Changing a nanobody against a Methylocystis peptidase

The target is a Peptidase M15C domain-containing protein from Methylocystis: MQWPNEHKAGELIAFYGDPVLHSSINPKWEHDNIVDLNPPYAMRYSWGPPVTRLRFHRKCRDAFGEALLVIKKLYGTQADIEAHRLHLTGGSLMVRLMRGSNSSWSTHSFGAALDIDPEHNPFRRKWRPGFIPIEAAHAFEACGLVWRGANGDVDPMHFQAVAR

The starting nanobody, numbered sequentially along its chain, is: QVQLVESGGGLVQAGGSLRLSCAASGSTSGIFGMGWYRQAPGKERELVAAIMIFVDDTYYADSVKGRFTISRDNAKNTVYLQMNSLKPEDTAVYYCAAYERYRATPYWGQGTQVTVSS

Here is the predicted structure of the unmutated complex.
Amino acid sequence: MQWPNEHKAGELIAFYGDPVLHSSINPKWEHDNIVDLNPPYAMRYSWGPPVTRLRFHRKCRDAFGEALLVIKKLYGTQADIEAHRLHLTGGSLMVRLMRGSNSSWSTHSFGAALDIDPEHNPFRRKWRPGFIPIEAAHAFEACGLVWRGANGDVDPMHFQAVAR
Amino acid sequence: QVQLVESGGGLVQAGGSLRLSCAASGSTSGIFGMGWYRQAPGKERELVAAIMIFVDDTYYADSVKGRFTISRDNAKNTVYLQMNSLKPEDTAVYYCAAYERYRATPYWGQGTQVTVSS
């Protein structure tokens, strides 16, 4: 599946719908488009609470589900997944402007992004050994997702169903 | 920058109730989770209750489930912890925490003491 391009005006809204009403989540859009993902292994928010469900746009939920299932198969046990911090998330659906923008909504606002292990994959840093294992990042890419740590990019926690 | 201010702690007899408040101020638009942690002397800080704003879901530690209720006032950027049926084991410093996507660690409040006497 080809994702909308975030650099081409209107493509995200045309594909995912408009998630914002009066600077907050649009309730009708949320009801019509947002679905649950039950993770295939135990996950928790990096700041503590367990994940009972993740929320995504219906058009991309299955791609993220497949990526997490590939992670589970690649690492085998919950203990090995946790040893690589692949159980930690910064979240998925999040209605907000991109940092440093007055007008561009974050790909999280469309339910089209997932952050993994933000503490060890900090924003504005290029990927290096000790960040997310490269094999895990490639598992997301193999499911058609875009990794914002690829090719020297500077958001290594971030995976999205949005093309660049 | 986000600042968190806790209030509502104090001394209470076992079986009593307290309501903690945590007011968030500053650049709060990026906060997607808030919660309460507690730390008793000589123990590690533990998550007690949390609210995940965009998932519309709550979490409670097993030790407080059914006795504590977390809630959020959408208009005031404030979360509350209603603590009922308090036990001496609930004695701790209670910390409010707020999580923002671009931070590696949460924002922390200064803490408020809760002491439950027999």
């Amino acid at each position: 599946m080809q994702w909308p391009n975030e650099h081409k005006a209107g493509e995200l809204i045309a594909f995912y719908g408009d998630p914002v009403l009066h600077s907050s989540i649009n309730p009708k859009w949320e009801h019509d488009n947002i679905v649950d993902l039950n993770p295939p292994y135990a996950m928790r928010y990096s700041w503590g609470p367990p994940v009972t469900r993740l929320r995504f746009h219906r058009k991309c939920r299955d791609a993220f589900g497949e990526a997490l299932l590939v992670i589970k198969k690649l690492y085998g046990t919950q203990a090995d997944i946790e040893a690589h911090r692949l159980h930690l998330t910064g979240g998925s659906l999040m209605v907000r402007l991109m940092r440093g923008s007055n007008s561009s909504w974050s790909t999280h606002s469309f339910g089209a992004a997932l952050d993994i292990d933000p503490e060890h994959n900090p924003f504005r840093r290029k990927w290096r050994p000790g960040f997310i294992p490269i094999e895990a990042a490639h598992a997301f890419e193999a499911c058609g997702l875009v990794w914002r740590g690829a090719n020297g990019d500077v958001d290594p926690m971030h995976f999205q169903a949005v093309a660049r | 920058q986000v600042q968190l201010v806790e209030s509502g702690g104090g001394l209470v007899q076992a079986g009593g109730s307290l309501r903690l408040s945590c007011a968030a101020s500053g650049s709060t638009s990026g906060i997607f989770g808030m919660g309460w942690y507690r730390q008793a002397p000589g123990k590690e800080r533990e998550l007690v209750a949390a609210i995940m704003i965009f998932v519309d879901d709550t979490y409670y530690a097993d030790s407080v489930k059914g006795r504590f209720t977390i809630s959020r006032d959408n208009a005031k950027n404030t979360v509350y912890l209603q603590m009922n049926s308090l036990k001496p084991e609930d004695t701790a410093v209670y910390y409010c925490a707020a999580y923002e996507r671009y931070r590696a660690t949460p924002y922390w409040g200064q803490g408020t003491q809760v002491t439950v006497s027999s």

All structures and binding changes here are computed predictions, not measurements.

The nanobody's I51, in CDR2, only grazes the target's W47, and its E100, in CDR3, has no lasting contact. What happens with I51V and E100N? Affinity is expected to stay about the same. V51 still grazes W47 and N100 remains unengaged, so the starting design stays the current lead.

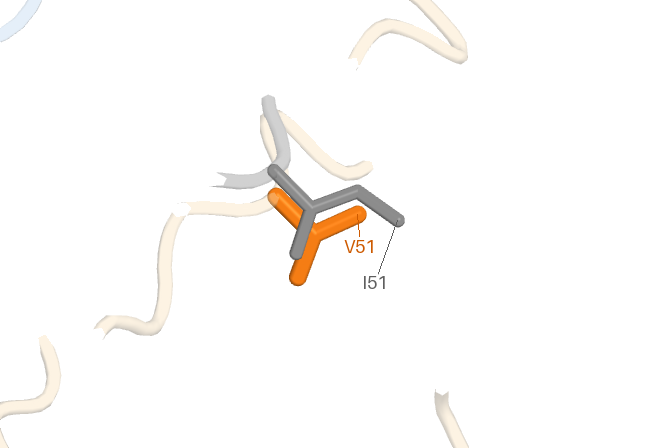
I51V is shown with no target residue near enough to draw; close-ups use gray for the old side chain, orange for the new and blue for the target. Here and below, any dashes link polar atoms that lie close in one sampled model; the text goes by what most predictions agree on, which may be fewer bonds.

In CDR2, F54 rests against the target's M94 and V95 and hydrogen-bonds through its backbone to R55. In CDR3, Y99 lies against the target's W47 and hydrogen-bonds to S46. How do F54L and Y99L fare? They are expected to reduce affinity and are dropped. The candidate cannot be placed reliably on the target. Leucine may be too small to replace these rings, though either change could be responsible.

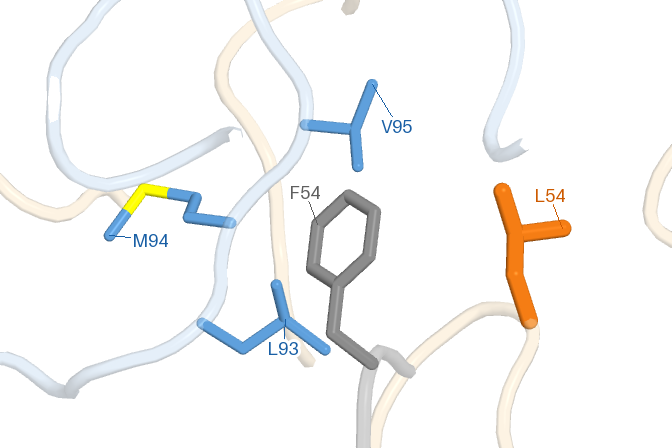
F54L is overlaid on the lead's pose, beside the target's L93, M94 and V95.

G30, in CDR1, makes no regular contact, and D56, in CDR2, just brushes the target's R53. What follows from G30S and D56S? The pair is expected to reduce affinity sharply and is discarded. No dependable pose emerges, and the old contacts do not explain so large a loss.

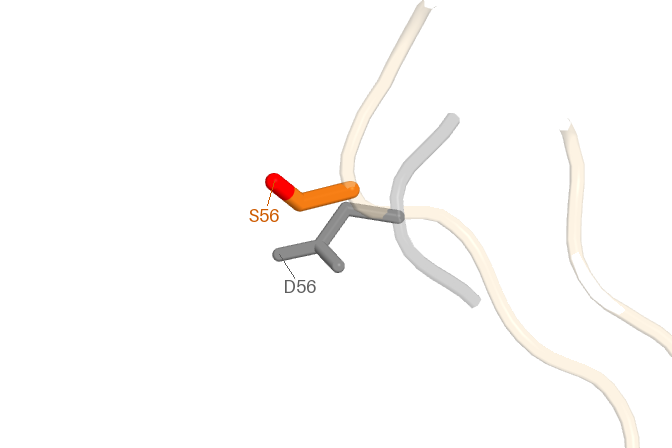
D56S is shown with no target residue near enough to draw.

Next to F54 and its contacts with the target's M94 and V95, the nanobody's V55 leans on R55 and makes a backbone hydrogen bond to R53. What if F54L is combined with V55F? Reduced affinity is expected, and the lead stands. The binding pose is uncertain, but a ring at 55 apparently does not make up for removing one at 54.

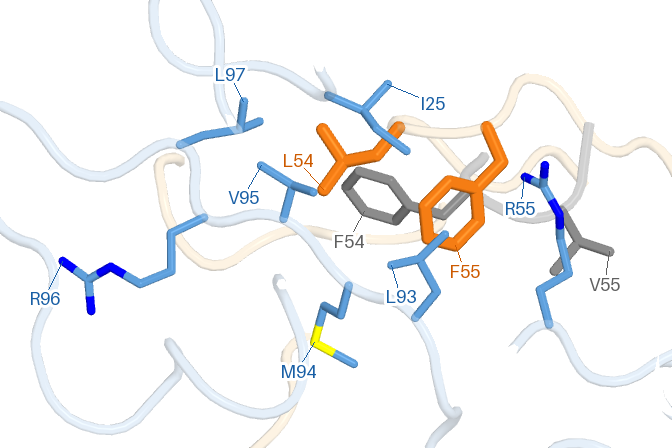
F54L and V55F appear with target residues including R55, L93, M94 and V95.

Y102, in CDR3, lies against the target's R99 and F123, while F54 covers M94 and V95. What do F54P and Y102D do? Together they are expected to reduce affinity, so neither stays. The candidate finds no convincing position on the target. Proline removes both a ring and a backbone NH, and aspartate replaces a broad surface with a charge, so either could contribute.

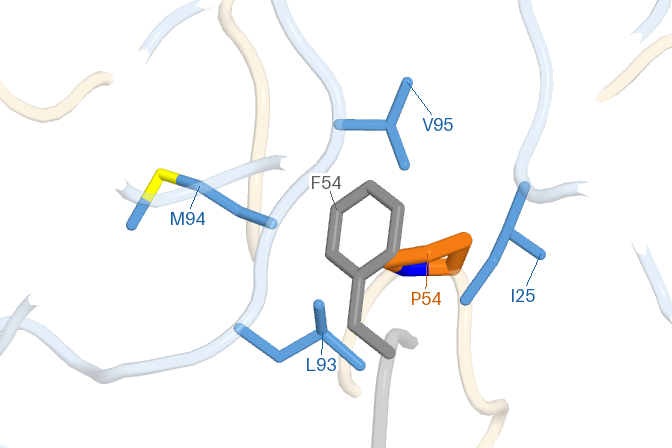
F54P appears with the target's I25, L93, M94 and V95.

The CDR1 residues M34 and G35 each touch the target's W47 only lightly. What comes of M34W and G35R? Affinity is expected to fall steeply, and the candidate is set aside. Its placement is unreliable. The added bulk may crowd W47 or disturb the nanobody's own fold.

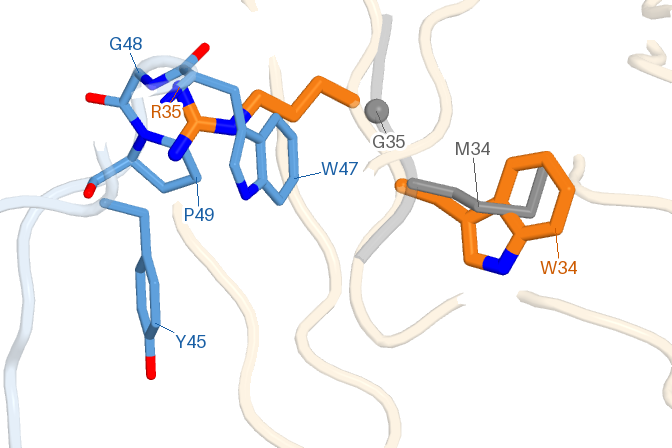
G35R and M34W are overlaid on the lead's pose, near the target's Y45, W47, G48 and P49.

R101, in CDR3, forms salt bridges with the target's D115 and D155, hydrogen-bonds to H108 and H158, and touches M94. It also sits near the target's positively charged R96. What is the effect of R101N? It is expected to enhance affinity, and this candidate becomes the current lead. N101 keeps the M94 contact and hydrogen-bonds to R96, while the salt bridges, the histidine bonds and Y99's bond to S46 disappear. Relief from like-charge repulsion may outweigh those losses.

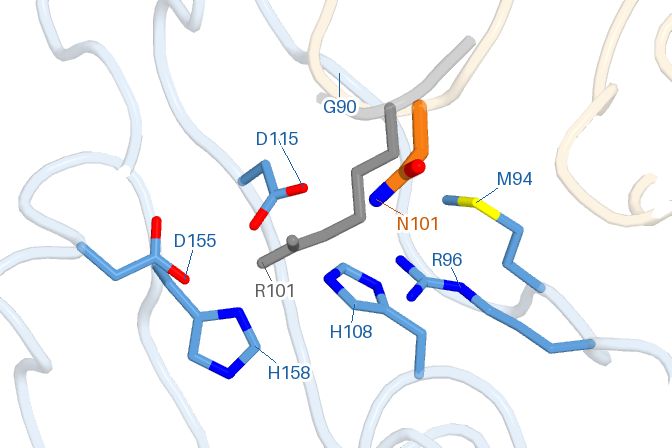
R101N appears with target residues including M94, R96, H108, D115 and D155.

In this lead, F54 lies along the target's L93, M94 and V95, and V55 rests against R53 and R55. How does the pair F54Y and V55A compare? Enhanced affinity is expected, and both changes are carried forward. Y54 keeps the ring contacts and adds a hydrogen bond to the V95 backbone. A55 gives up the packing but retains the backbone bond to R53, and N101 loses its bond to R96. The new hydroxyl may help, but its effect cannot be separated from that of the smaller neighbor.

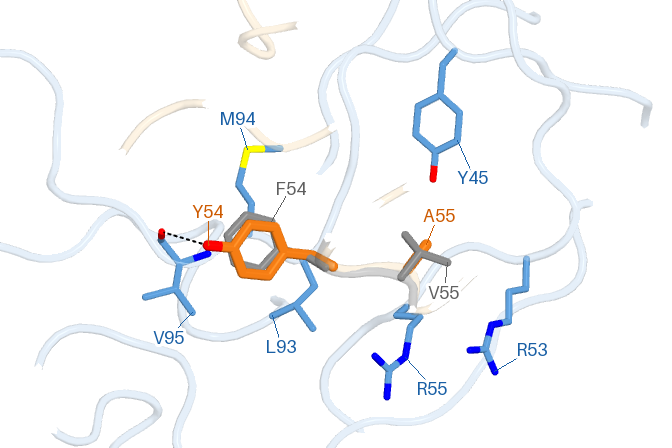
F54Y and V55A appear with target residues including R53, R55, L93, M94 and V95.

F32, in CDR1, touches the target's Y45, W47, G90 and M94, while Y102 rests against R99. Where do F32N and Y102A leave the design? They are expected to enhance affinity, giving a new lead. N32 stays against M94 and hydrogen-bonds to the G90 backbone, and A102 still reaches R99. An exposed backbone may suit a small amide better than a ring, although the gain belongs to the pair.

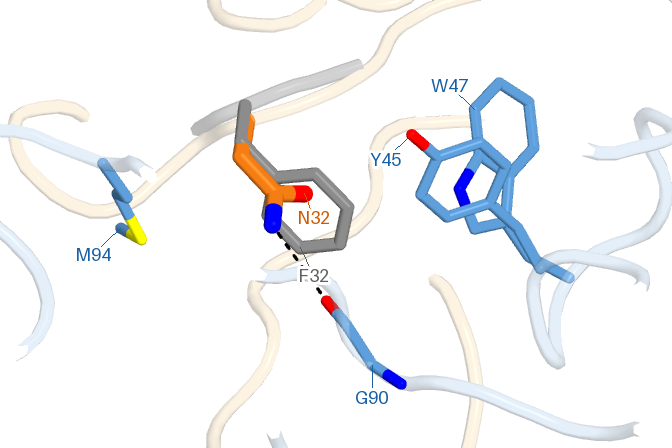
F32N appears with the target's Y45, W47, G90 and M94.

Y54 spans the target's L93 to V95, and N101 now touches G90 and hydrogen-bonds to R96 and D115. What about Y54D with N101Y? This candidate is expected to reduce affinity and is not kept. D54 hydrogen-bonds to Y45 and the S92 backbone but leaves the L93 to V95 patch. Y101 lies against R96 and R99 and bonds to H108 and D115. The new polar contacts probably cannot repay the lost hydrophobic cover, though both changes may matter.

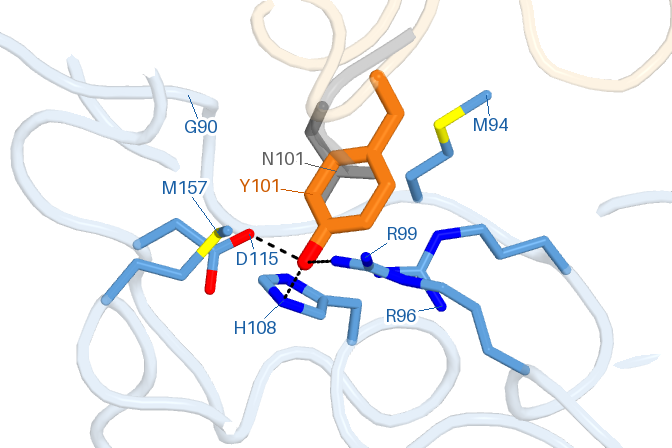
N101Y appears with target residues including R96, R99, H108 and D115.

S29, in CDR1, only skims the target's V95 and R96. What does S29F do? No appreciable change in affinity is expected, so the lead keeps its serine. F29 settles against S23, V95, R96, L97 and W105, but Y54 loses its hydrogen bond to V95. The gain and the loss may offset each other.

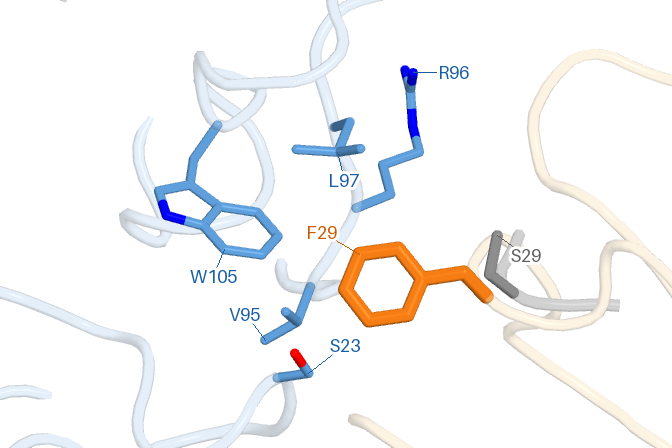
S29F appears with the target's S23, V95, R96, L97 and W105.

N32 hydrogen-bonds to the target's G90 backbone, and N101 to R96 and D115. What is the result of N32F and N101P? The expected result is reduced affinity, and both asparagines stay. F32 touches Y45 and M94, and P101 touches only M94. Neither side chain can hydrogen-bond, which probably leaves this polar part of the target short of partners.

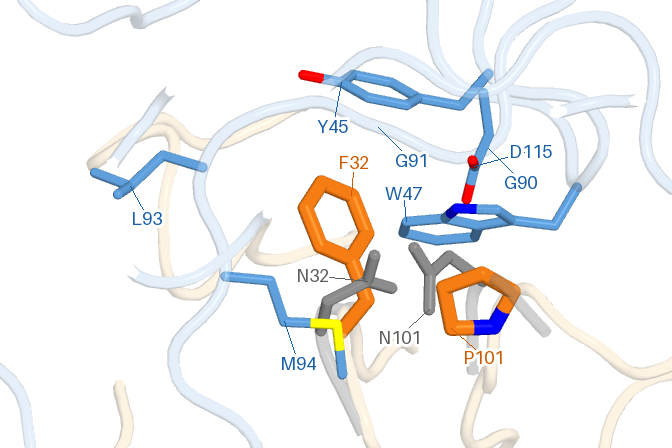
N101P and N32F appear with target residues including Y45, G90, M94 and D115.

Y54 covers the target's L93, M94 and V95 and bonds to the V95 backbone. How does Y54T fare on its own? It is expected to reduce affinity greatly, so tyrosine remains. T54 keeps the backbone bond to R55, touches L93 and M94, and bonds to the L93 backbone, but it no longer reaches V95. This isolated change suggests that a hydroxyl on a short side chain cannot replace the ring.

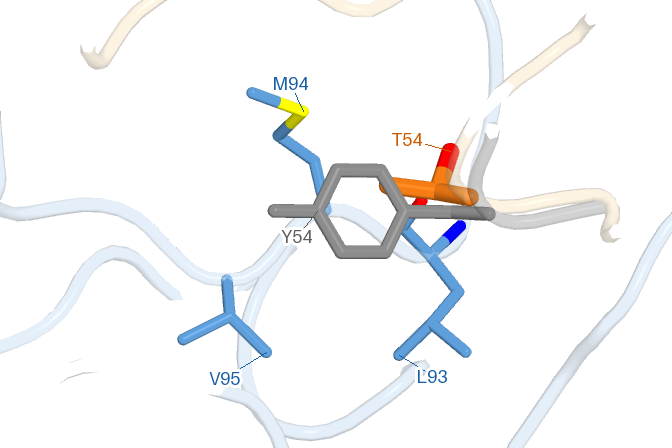
Y54T appears with the target's L93, M94 and V95.

M34 sits at the fringe of the target's W47, and Y54 extends across L93 to V95. What happens with M34W and Y54I? Affinity is expected to drop, leaving the lead in place. W34 still only grazes W47. I54 touches L93 and M94 but misses V95, and the nanobody's D56 loses a backbone bond to R53. Hydrophobicity without reach seems insufficient at 54, though W34 may share the blame.

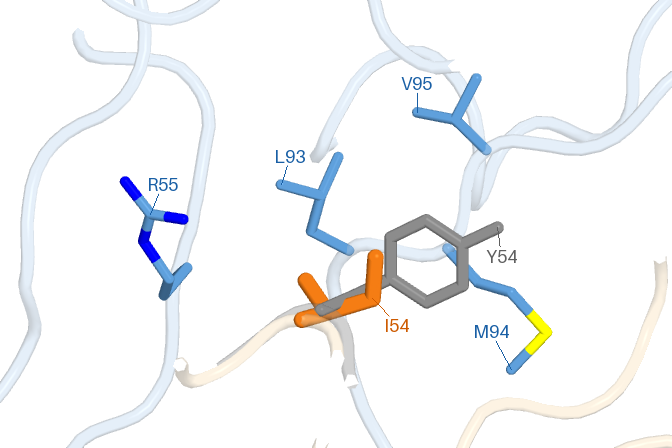
Y54I appears with the target's R55, L93, M94 and V95.

With Y54 against the target's L93 to V95 and N101 bonded to R96 and D115, what do Y54W and N101Y bring? Affinity is expected to be roughly unchanged, and the lead is retained. W54 covers the same patch and also reaches I25, without the hydrogen bond to V95. Y101 bonds to R96 and touches M94, R99 and H108. Since N101Y also accompanied Y54D, the comparison points to aspartate as the likely problem in that earlier candidate.

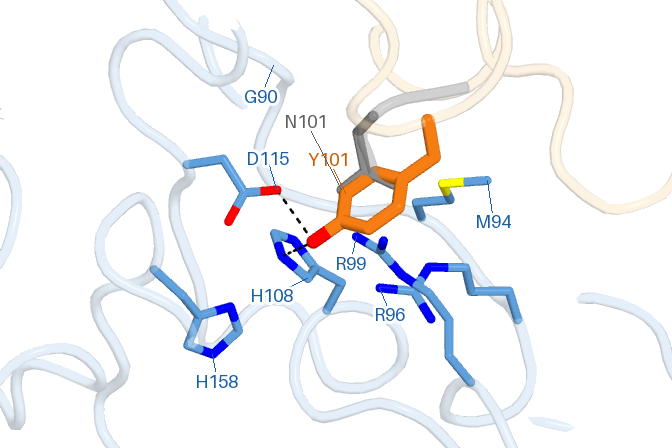
N101Y appears with target residues including M94, R96, R99 and H108.

The nanobody's Y99 lies against the target's W47 and G90. What does Y99R do? Reduced affinity is expected, so the change is dropped. R99 in the nanobody still meets W47 but loses G90. A flexible, charged side chain probably fits this uncharged surface less well than a flat ring.

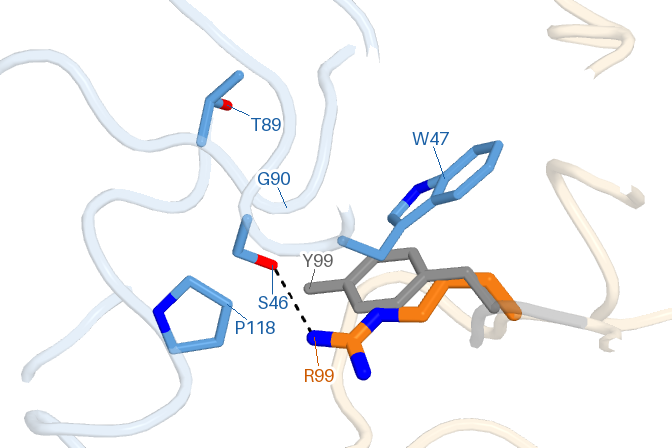
Y99R appears with target residues including S46, W47 and G90.

S29 lightly touches the target's V95 and R96, and P106, in CDR3, has no consistent contact. How do S29F and P106L fare together? They are expected to enhance affinity, and the candidate becomes the current lead. F29 again meets S23, V95, R96, L97 and W105, while L106 reaches W47. N101 gains a bond to the G90 backbone and one from its own backbone to the target's R99, and A102 meets R96. Y54 loses its bond to V95, and A104 its contact with E119. Because S29F alone made little difference, P106L seems decisive, alone or with F29, perhaps by adding packing and letting CDR3 resettle.

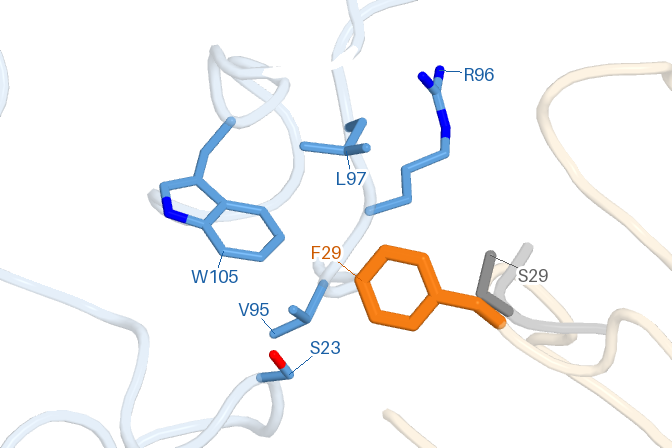
S29F appears with the target's S23, V95, R96, L97 and W105.

Y54 still lies along the target's L93, M94 and V95, now without bonding to V95. What follows from Y54S? It is expected to reduce affinity and is not adopted. S54 touches L93 and M94 and bonds to the L93 backbone but loses V95. In CDR3, N101's backbone bond to R99 and A102's contact with R96 vanish, while A104 meets P118. As with threonine, the missing ring is the likely cause.

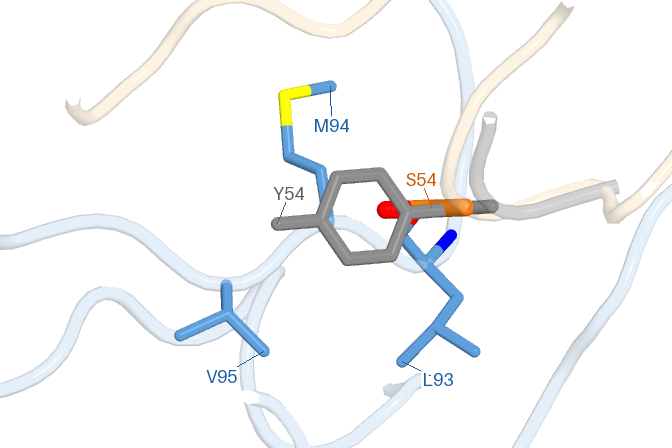
Y54S appears with the target's L93, M94 and V95.

The best design overall carries S29F, F32N, F54Y, V55A, R101N, Y102A and P106L. It has a confidently modelled interface and is expected to bind far more strongly than the start: QVQLVESGGGLVQAGGSLRLSCAASGSTFGINGMGWYRQAPGKERELVAAIMIYADDTYYADSVKGRFTISRDNAKNTVYLQMNSLKPEDTAVYYCAAYENARATLYWGQGTQVTVSS

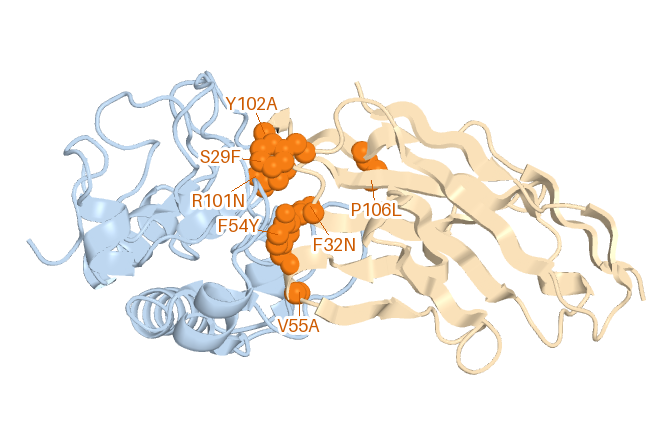
The final complex shows the target in pale blue, the nanobody in pale orange and the side chains that differ from the start as orange spheres.

What does this target want from a binder? The predictions favor an aromatic side chain at nanobody position 54, long enough to cover the target's L93, M94 and V95. The ring appears to matter more than tyrosine's hydroxyl. Around the target's W47, they favor tyrosine at 99 and leucine at 106, the latter tested only alongside F29, which lies by L97 and W105. Near G90, R96 and D115, they favor neutral hydrogen-bonding side chains: asparagine at 101 and, on paired evidence, at 32. Alanine suffices at 55 and 102.

The rest of the modelled interface rests on Y37, L47, A50, M52 and Y59 along the target's Y45 to P50 loop, with D57 bonding to T52 and the backbone of 54 to 56 holding R53 and R55. The predictions argue against short or nonaromatic residues at 54 and against arginine at 99 or 101. With less certainty, since the changes came in pairs, they also disfavor proline at 101, bulk at both 34 and 35, and serine at both 30 and 56.